Substitutions in a minibinder against a bacterial hemoglobin

The target was a hemoglobin from Bacteroidota: MTIQEINIVKRTWKLLRDVDPQLLGDVFYRRLFLTYPSVRPMFREPMTTQYHKFVDMLSLIVSRIDRPEEVMSEIAQLAQRHERYGVKPEHYPVVGETLLWTLEQGLGNQWNNDVKQAWEACYQTLVQAMLEKA

The starting design was a minibinder of 68 residues: DDDFDDPDDNFNVTEEQLETMPAPTLVIMAFLLFMQMLYARATGASPRLQRKYRRLHRAALRALRRAQ

Predicted complex (target, then binder):
């Protein structure tokens, strides 16, 4: 990620957190389950604990993206325990689209193409770490 | 694996269920299980729960490879 992309992500995340950080998780999972209802039974109830954990993990990642070696080290340590499975990055747009849609709803008029591109870069960094392609 | 009473366990999915899921569902499950793995490690969840999420994430990726 570029320095400009990092600054955009941190600035826009602060805006979302100042309003209602837990609402982001609720909006994300509601959209996800609307689009893919077969995923919902895989979660234990209550879902409110999932909303907090998702948002807390995003907050953790964002808090460290200005120090990318720390973020990549934590992700790389987890990824080193995962085998390379030949999964193509092209198959992960579904989750990324849900995340970006959620951010767009929360940011409203602060959402623009530069913001979208910055968050796409952040998401792709996570996907690369998960797939061990980084 | 009997992680039935852990209050921090957010999923009721098994490896067998993951192996039968269609690719779009598996993509979602793999990402969410990965995020849960990161969170469990960062917050110091029990080693049992951390191992469970790691196993499930690997199973989702294996199933996704076959479903592609």
């Amino acid at each position: 990620m570029t320095i400009q992309e990092i600054n955009i992500v941190k600035r826009t995340w602060k805006l979302l957190r100042d309003v209602d950080p837990q609402l982001l998780g609720d909006v994300f999972y509601r959209r996800l389950f609307l689009t893919y209802p077969s995923v919902r039974p895989m979660f234990r109830e209550p879902m409110t604990t999932q909303y907090h954990k998702f948002v807390d993990m995003l907050s953790l990642i964002v808090s460290r993206i200005d120090r990318p070696e720390e973020v990549m080290s934590e992700i790389a340590q987890l990824a080193q325990r995962h085998e390379r499975y030949g999964v193509k990055p092209e198959h992960y747009p579904v989750v990324g689209e849900t995340l970006l849609w959620t951010l767009e709803q929360g940011l409203g008029n602060q959402w623009n193409n530069d913001v979208k591109q910055a968050w796409e870069a952040c998401y792709q960094t996570l996907v690369q770490a998960m797939l061990e392609k980084a | 694996d009997d992680d039935f009473d852990d209050p921090d366990d957010n999923f009721n999915v098994t490896e067998e269920q993951l192996e039968t899921m269609p690719a779009p569902t598996l993509v979602i499950m793999a990402f969410l299980l990965f995020m849960q793995m990161l969170y469990a490690r960062a917050t110091g969840a029990s080693p049992r729960l951390q191992r469970k999420y790691r196993r499930l994430h690997r199973a989702a990726l294996r199933a996704l490879r076959r479903a592609q």

Every structure and every effect on binding described here came from computation, not from measurement.

The first mutant, F4H/D9V/L38K, was predicted to be harmful. Binder F4 and D9 had made backbone hydrogen bonds to target R44, and binder L38 had rested against target L78. A lysine may have been a poor partner for that leucine, but the mutant could not be placed reliably, so the cause stayed uncertain. The starting design remained the parent, the best design so far and the basis for the next mutant.

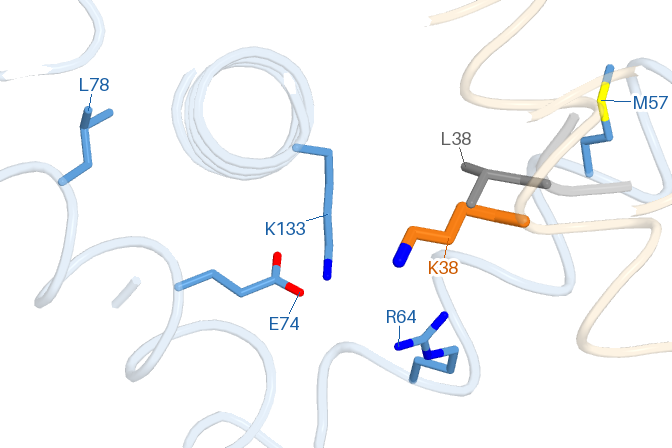
L38K, with the old side chain in gray, the new one in orange, and target M57, R64, E74 and L78 in blue. In every panel, a dashed line is a polar contact in that particular model; the text follows the consensus of the predictions, so the two can differ.

T25L/V27F/R65S was predicted to be very helpful and became the parent. Binder V27 had touched target H91 and Y92, whereas the phenylalanine also reached V87, V95, V127 and M130. Binder L25 traded a hydrogen bond with target S38 for packing, and binder S65 added a hydrogen bond to the backbone of target Y85. A ring filling a hydrophobic pocket was a plausible explanation, although no substitution was tested alone.

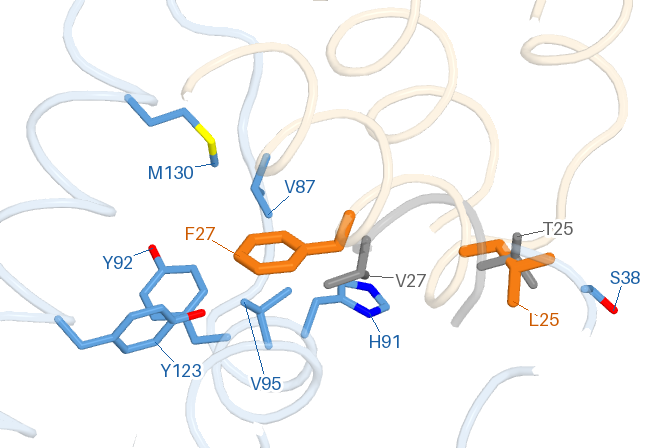
V27F and T25L, with target S38, V87, H91, Y92, V95 and M130.

F31I/L38F/L61V came out as very harmful in the prediction. The smaller side chain at binder position 31 lost target L126, while binder F38 left target M57 and I75 for L60, I61, R64 and E74. Binder V61 kept target Y85 and added L131. Looser packing and a ring among charged neighbours may both have contributed.

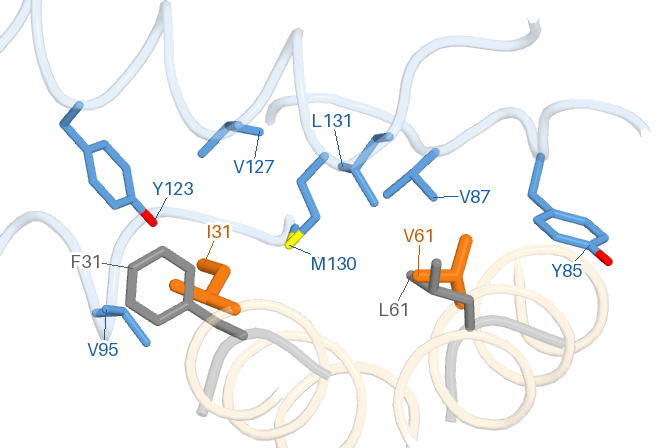
F31I and L61V, with target Y85, V95, Y123, M130 and L131.

F34Y/R41E/S65R was predicted to be harmless, but with no gain the parent stayed. Binder Y34 held on to target L126 and M130 and exchanged I75 for A129 and K133. Binder E41 let go of target L78, and binder R65 lay against target Y85 without the serine's hydrogen bond. These losses were apparently minor or offset by new contacts.

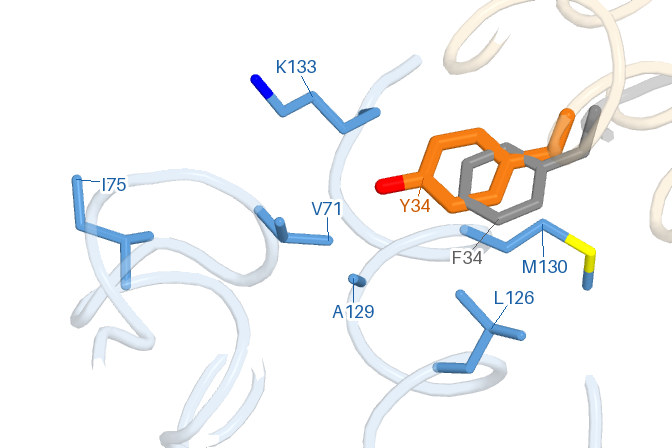
F34Y, with target I75, L126, A129, M130 and K133.

A42R/S65M was predicted to be helpful, and both substitutions were carried forward. Binder A42 had only grazed target L60, and the longer arginine lay against it, despite the nearby positive charge of target R64. Binder M65 gave up the hydrogen bond but covered target Y85 and G86. Extra reach at either position could have accounted for the gain.

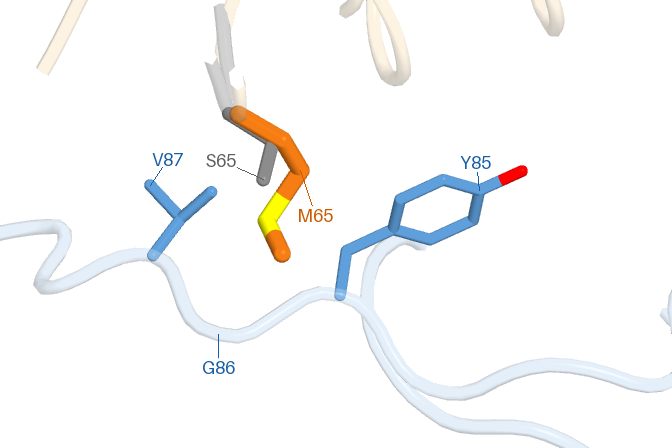
S65M, with target Y85, G86 and V87.

For F34W/R41Y, the predicted effect was neutral. Binder W34 retained target I75, L126 and M130 and added A129, while binder Y41 retained target L78 and added E74. There seemed to be room for large rings here but no reward, and neither was kept.

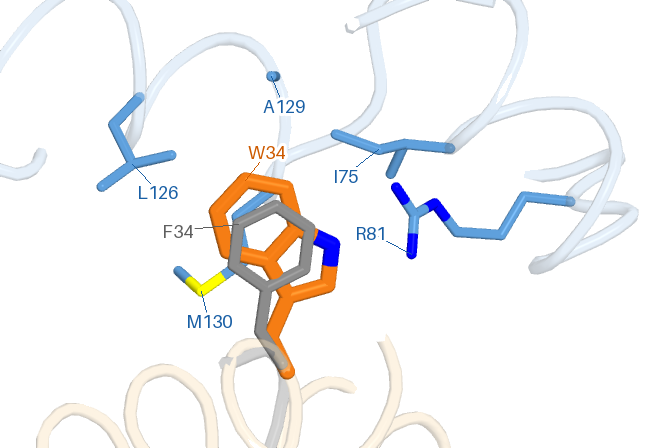
F34W, with target I75, L126, A129 and M130.

F11W/L32M was also predicted to be harmless and left the parent unchanged. Binder W11 still sat against target F43 and gained a backbone hydrogen bond to R44. Binder M32 kept target F28 but exchanged F43 for Y29. Both substitutions preserved hydrophobic character, which probably explained the tolerance.

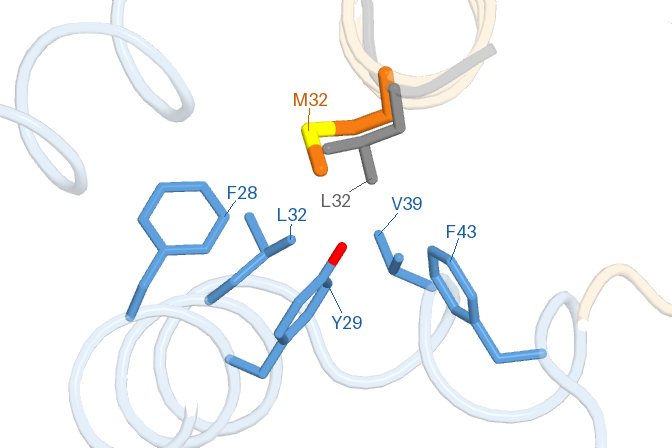
L32M in the binder, with target F28, Y29 and F43.

The prediction for F27Y/L61F was strongly harmful. Binder Y27 formed a hydrogen bond to target H91 and kept Y92, but lost V87, P89 and M130. Binder F61 moved from target Y85 to L131. The hydroxyl may have drawn the ring at position 27 away from its hydrophobic neighbours, though the shift at 61 could have mattered as much.

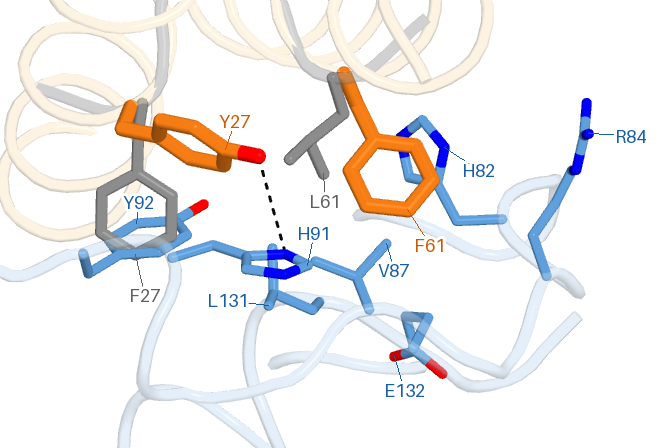
F27Y and L61F, with target V87, H91, Y92 and L131.

V13F/F27R/F31W was likewise predicted to be very harmful. Binder R27 hydrogen-bonded to the backbone of target H91 but abandoned V87, P89, Y92 and M130. Binder W31 exchanged target Y123, L126 and V127 for F28, F54 and Y92, while binder F13 stayed on target M42. Charge and added bulk together probably disrupted a closely fitted nonpolar region.

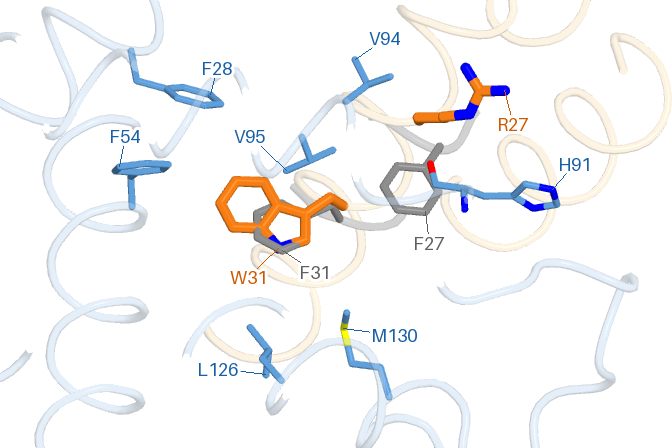
F31W and F27R, with target F28, F54, H91, V94, V95 and M130.

D5N/N12D was computed to be harmless and was not retained. Binder D5 had no stable partner in this parent, and the asparagine only brushed target R44. Binder D12 preserved the main-chain hydrogen bond with target M42, a kind of bond that needs no particular side chain.

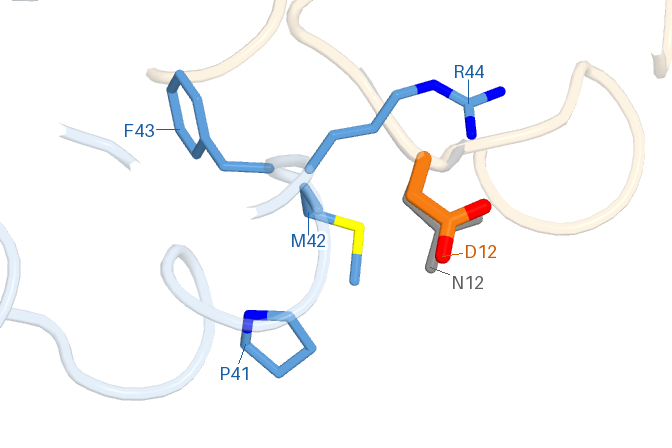
N12D, with target P41, M42, F43 and R44.

R54L/L61N had a large harmful effect in the prediction. Binder R54 had hydrogen-bonded to the backbone of target L78, which a leucine side chain cannot do. Binder N61 still met target Y85, but offered the ring a polar amide in place of a hydrocarbon. Either change could have been responsible.

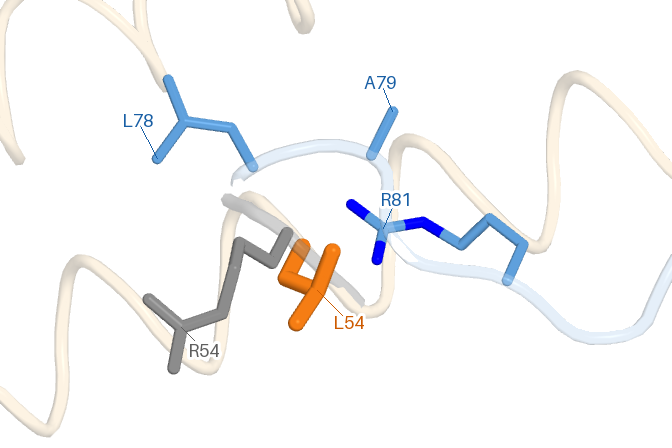
R54L, with target L78, A79 and R81.

Q36N/R58L, predicted to be helpful, became the next parent. Binder Q36 had made only glancing contact with target Y29 and K53, and the shorter asparagine formed a hydrogen bond to target Q50. Binder L58 lost the arginine's bond to the backbone of target A79 and hardly engaged the surface. The new bond may have helped, while the contacts offered no reason for a benefit from the leucine.

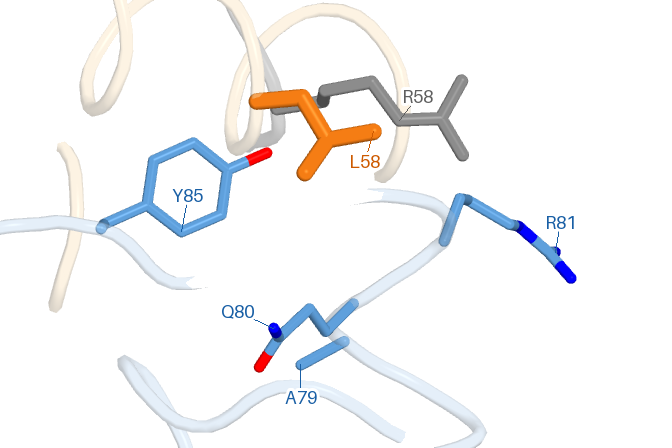
R58L, with target A79, Q80, R81 and Y85.

Y39V/L58V was predicted to be neutral, so the parent stood. Binder V39 reached target K53, D56 and M57 just as the tyrosine had, and binder V58 remained at the fringe of the interface. Neither position appeared to need its larger side chain.

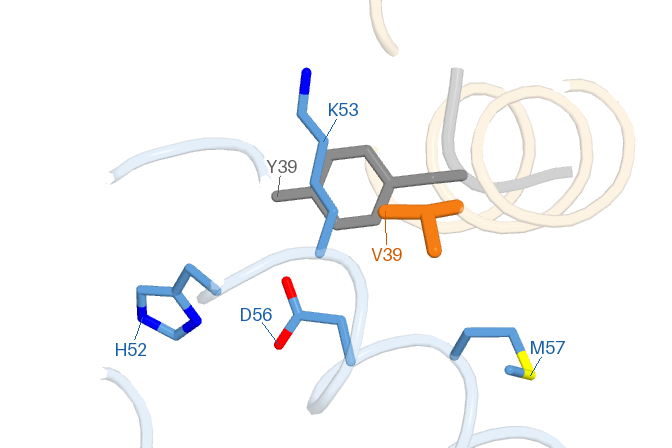
Y39V, with target K53, D56 and M57.

N10G/R62M was modelled as very harmful. Glycine at binder position 10 kept the main-chain bond with target R44 but lost the hydrogen bonds to T49 and K53 and the packing against Q50. Nearby loop contacts rearranged, and binder D5 lost the salt bridge it made with target R44 in this parent. Since binder M62 gained contact with target Y85, a looser, less anchored loop seemed the likelier cause.

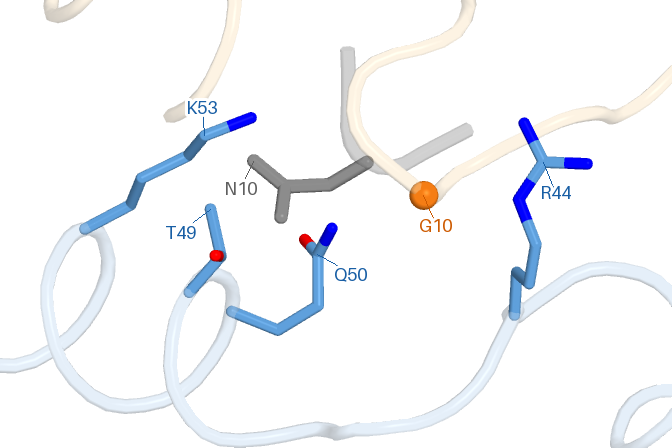
N10G, with target R44, T49, Q50 and K53.

With Y39F/L58A, the change was predicted to be harmless, and again the parent stayed. Binder F39 maintained contact with target K53, D56 and M57, so the hydroxyl looked dispensable. Binder A58 merely skimmed target Y85, consistent with a peripheral position.

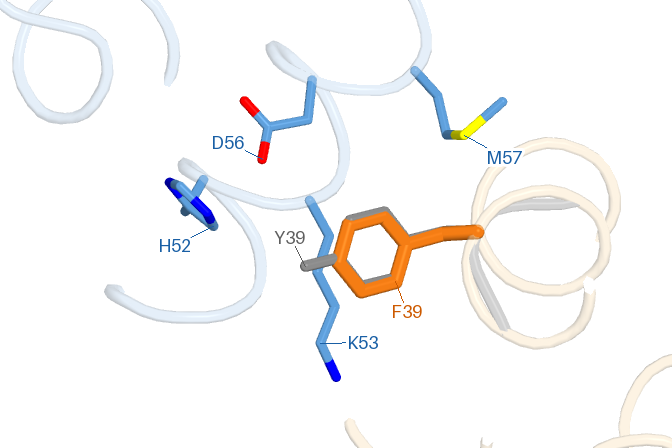
Y39F, with target K53, D56 and M57.

F27T/R42A was predicted to be severely harmful. Binder T27 touched only target H91 and Y92, as the original valine had, giving up V87, P89, V127 and M130. Binder A42 lost most of its contact with target L60, along with the salt bridge to target E74 that the arginine made in this parent. Both side chains were probably too short to reach their former partners.

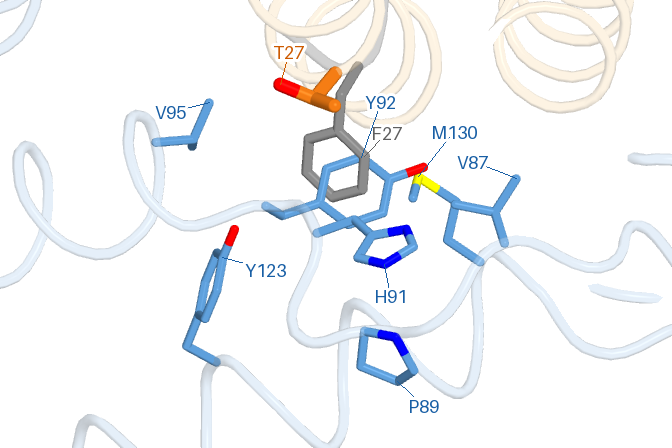
F27T, with target V87, P89, H91, Y92 and M130.

D8A/L25V was harmful in the prediction as well. Binder A8 preserved the backbone hydrogen bond to target K53. Binder L25 had spanned target Y36, S38 and V39, but valine reached only Y36. That suggested a cost from lost packing, although removing a negative charge near the target's lysine could also have counted.

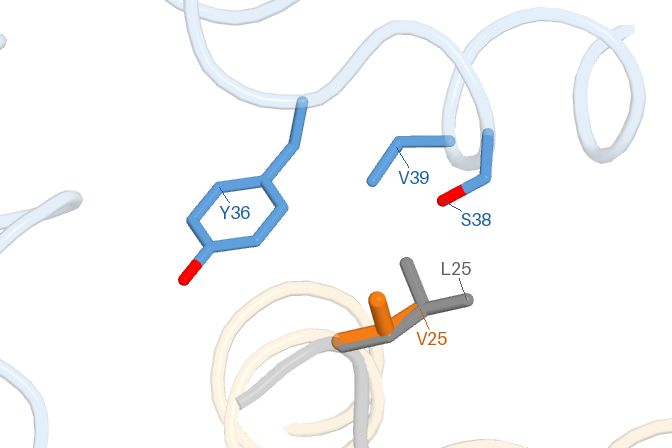
L25V, with target Y36, S38 and V39.

N12A/M65L was predicted to be harmless and was not adopted. Binder A12 lost a side-chain hydrogen bond to the backbone of target P41 but kept the main-chain bond with M42. Binder L65 lay against target Y85 much as the methionine had, so the contacts that mattered had presumably survived.

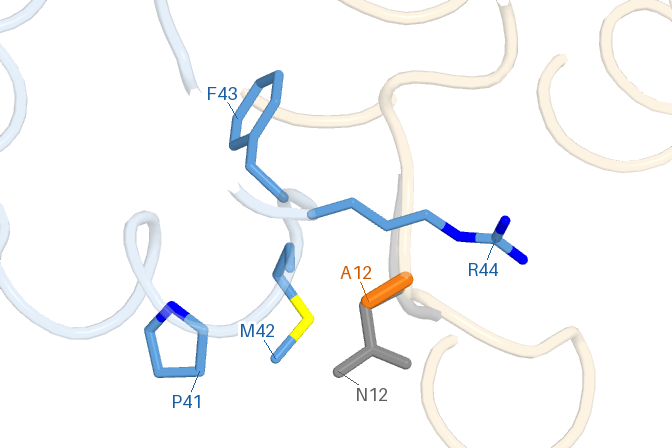
N12A, with target P41, M42, F43 and R44.

D5N/F11D/R41K had a harmful predicted effect. Binder N5 could not keep the salt bridge to target R44. Binder D11 gained a backbone hydrogen bond to that arginine but set a carboxylate against target F43, while binder K41 stayed on target L78. The lost ion pair and the charge beside an aromatic ring were both plausible causes.

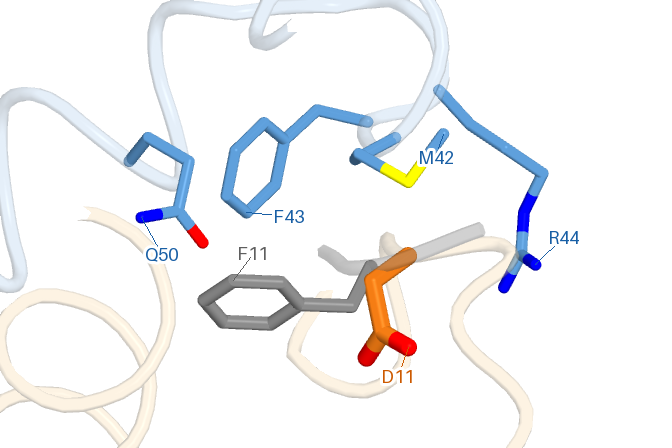
F11D, with target M42, F43, R44 and Q50.

The best design overall was therefore the parent that emerged from the Q36N/R58L mutant. It differed from the start by T25L/V27F/Q36N/A42R/R58L/R65M, was predicted to bind far better, and had a confidently modelled interface.

Its sequence was: DDDFDDPDDNFNVTEEQLETMPAPLLFIMAFLLFMNMLYARRTGASPRLQRKYRRLHLAALRALMRAQ

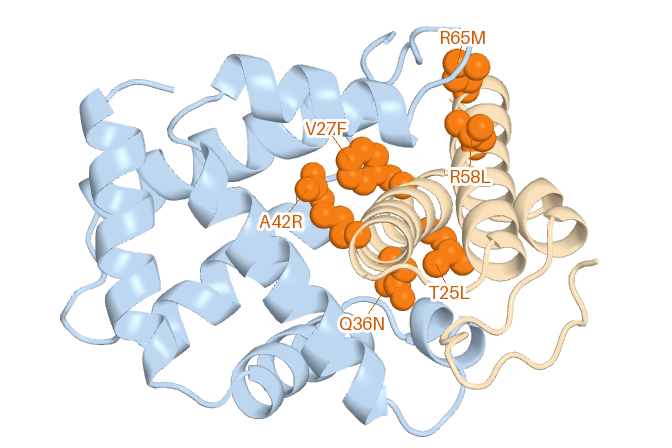
The final complex, with the target in pale blue, the binder in pale orange, and the side chains that differ from the start as orange spheres.

Taken together, the predictions favored a hydrophobic face on the binder's second helix, though substitutions always came in groups and each preference was an inference. Phenylalanine suited binder position 27, against target V87, P89, Y92, V127 and M130, and position 31, against target V95, Y123, L126, V127 and M130. Around them, the favored binder residues were leucine at 25 and 38, an asparagine at 36 bonding to target Q50, and an arginine at 42 reaching target L60 and E74. On the third helix, binder L61 and a methionine or leucine at 65 covered target Y85.

In the binder's loop, the predictions favored N10 for its hydrogen bonds to target T49 and K53, and an aromatic residue at 11 against target F43. Binder positions 12, 34, 39, 41 and 58 accepted several side chains. The changes to avoid were those seen in mutants predicted to be harmful: a small, polar or charged residue at 27, even tyrosine, a different size at 31, a shorter side chain at 25, lysine or phenylalanine at 38, leucine at 54, replacement of L61, glycine at 10, and a negative charge at 11.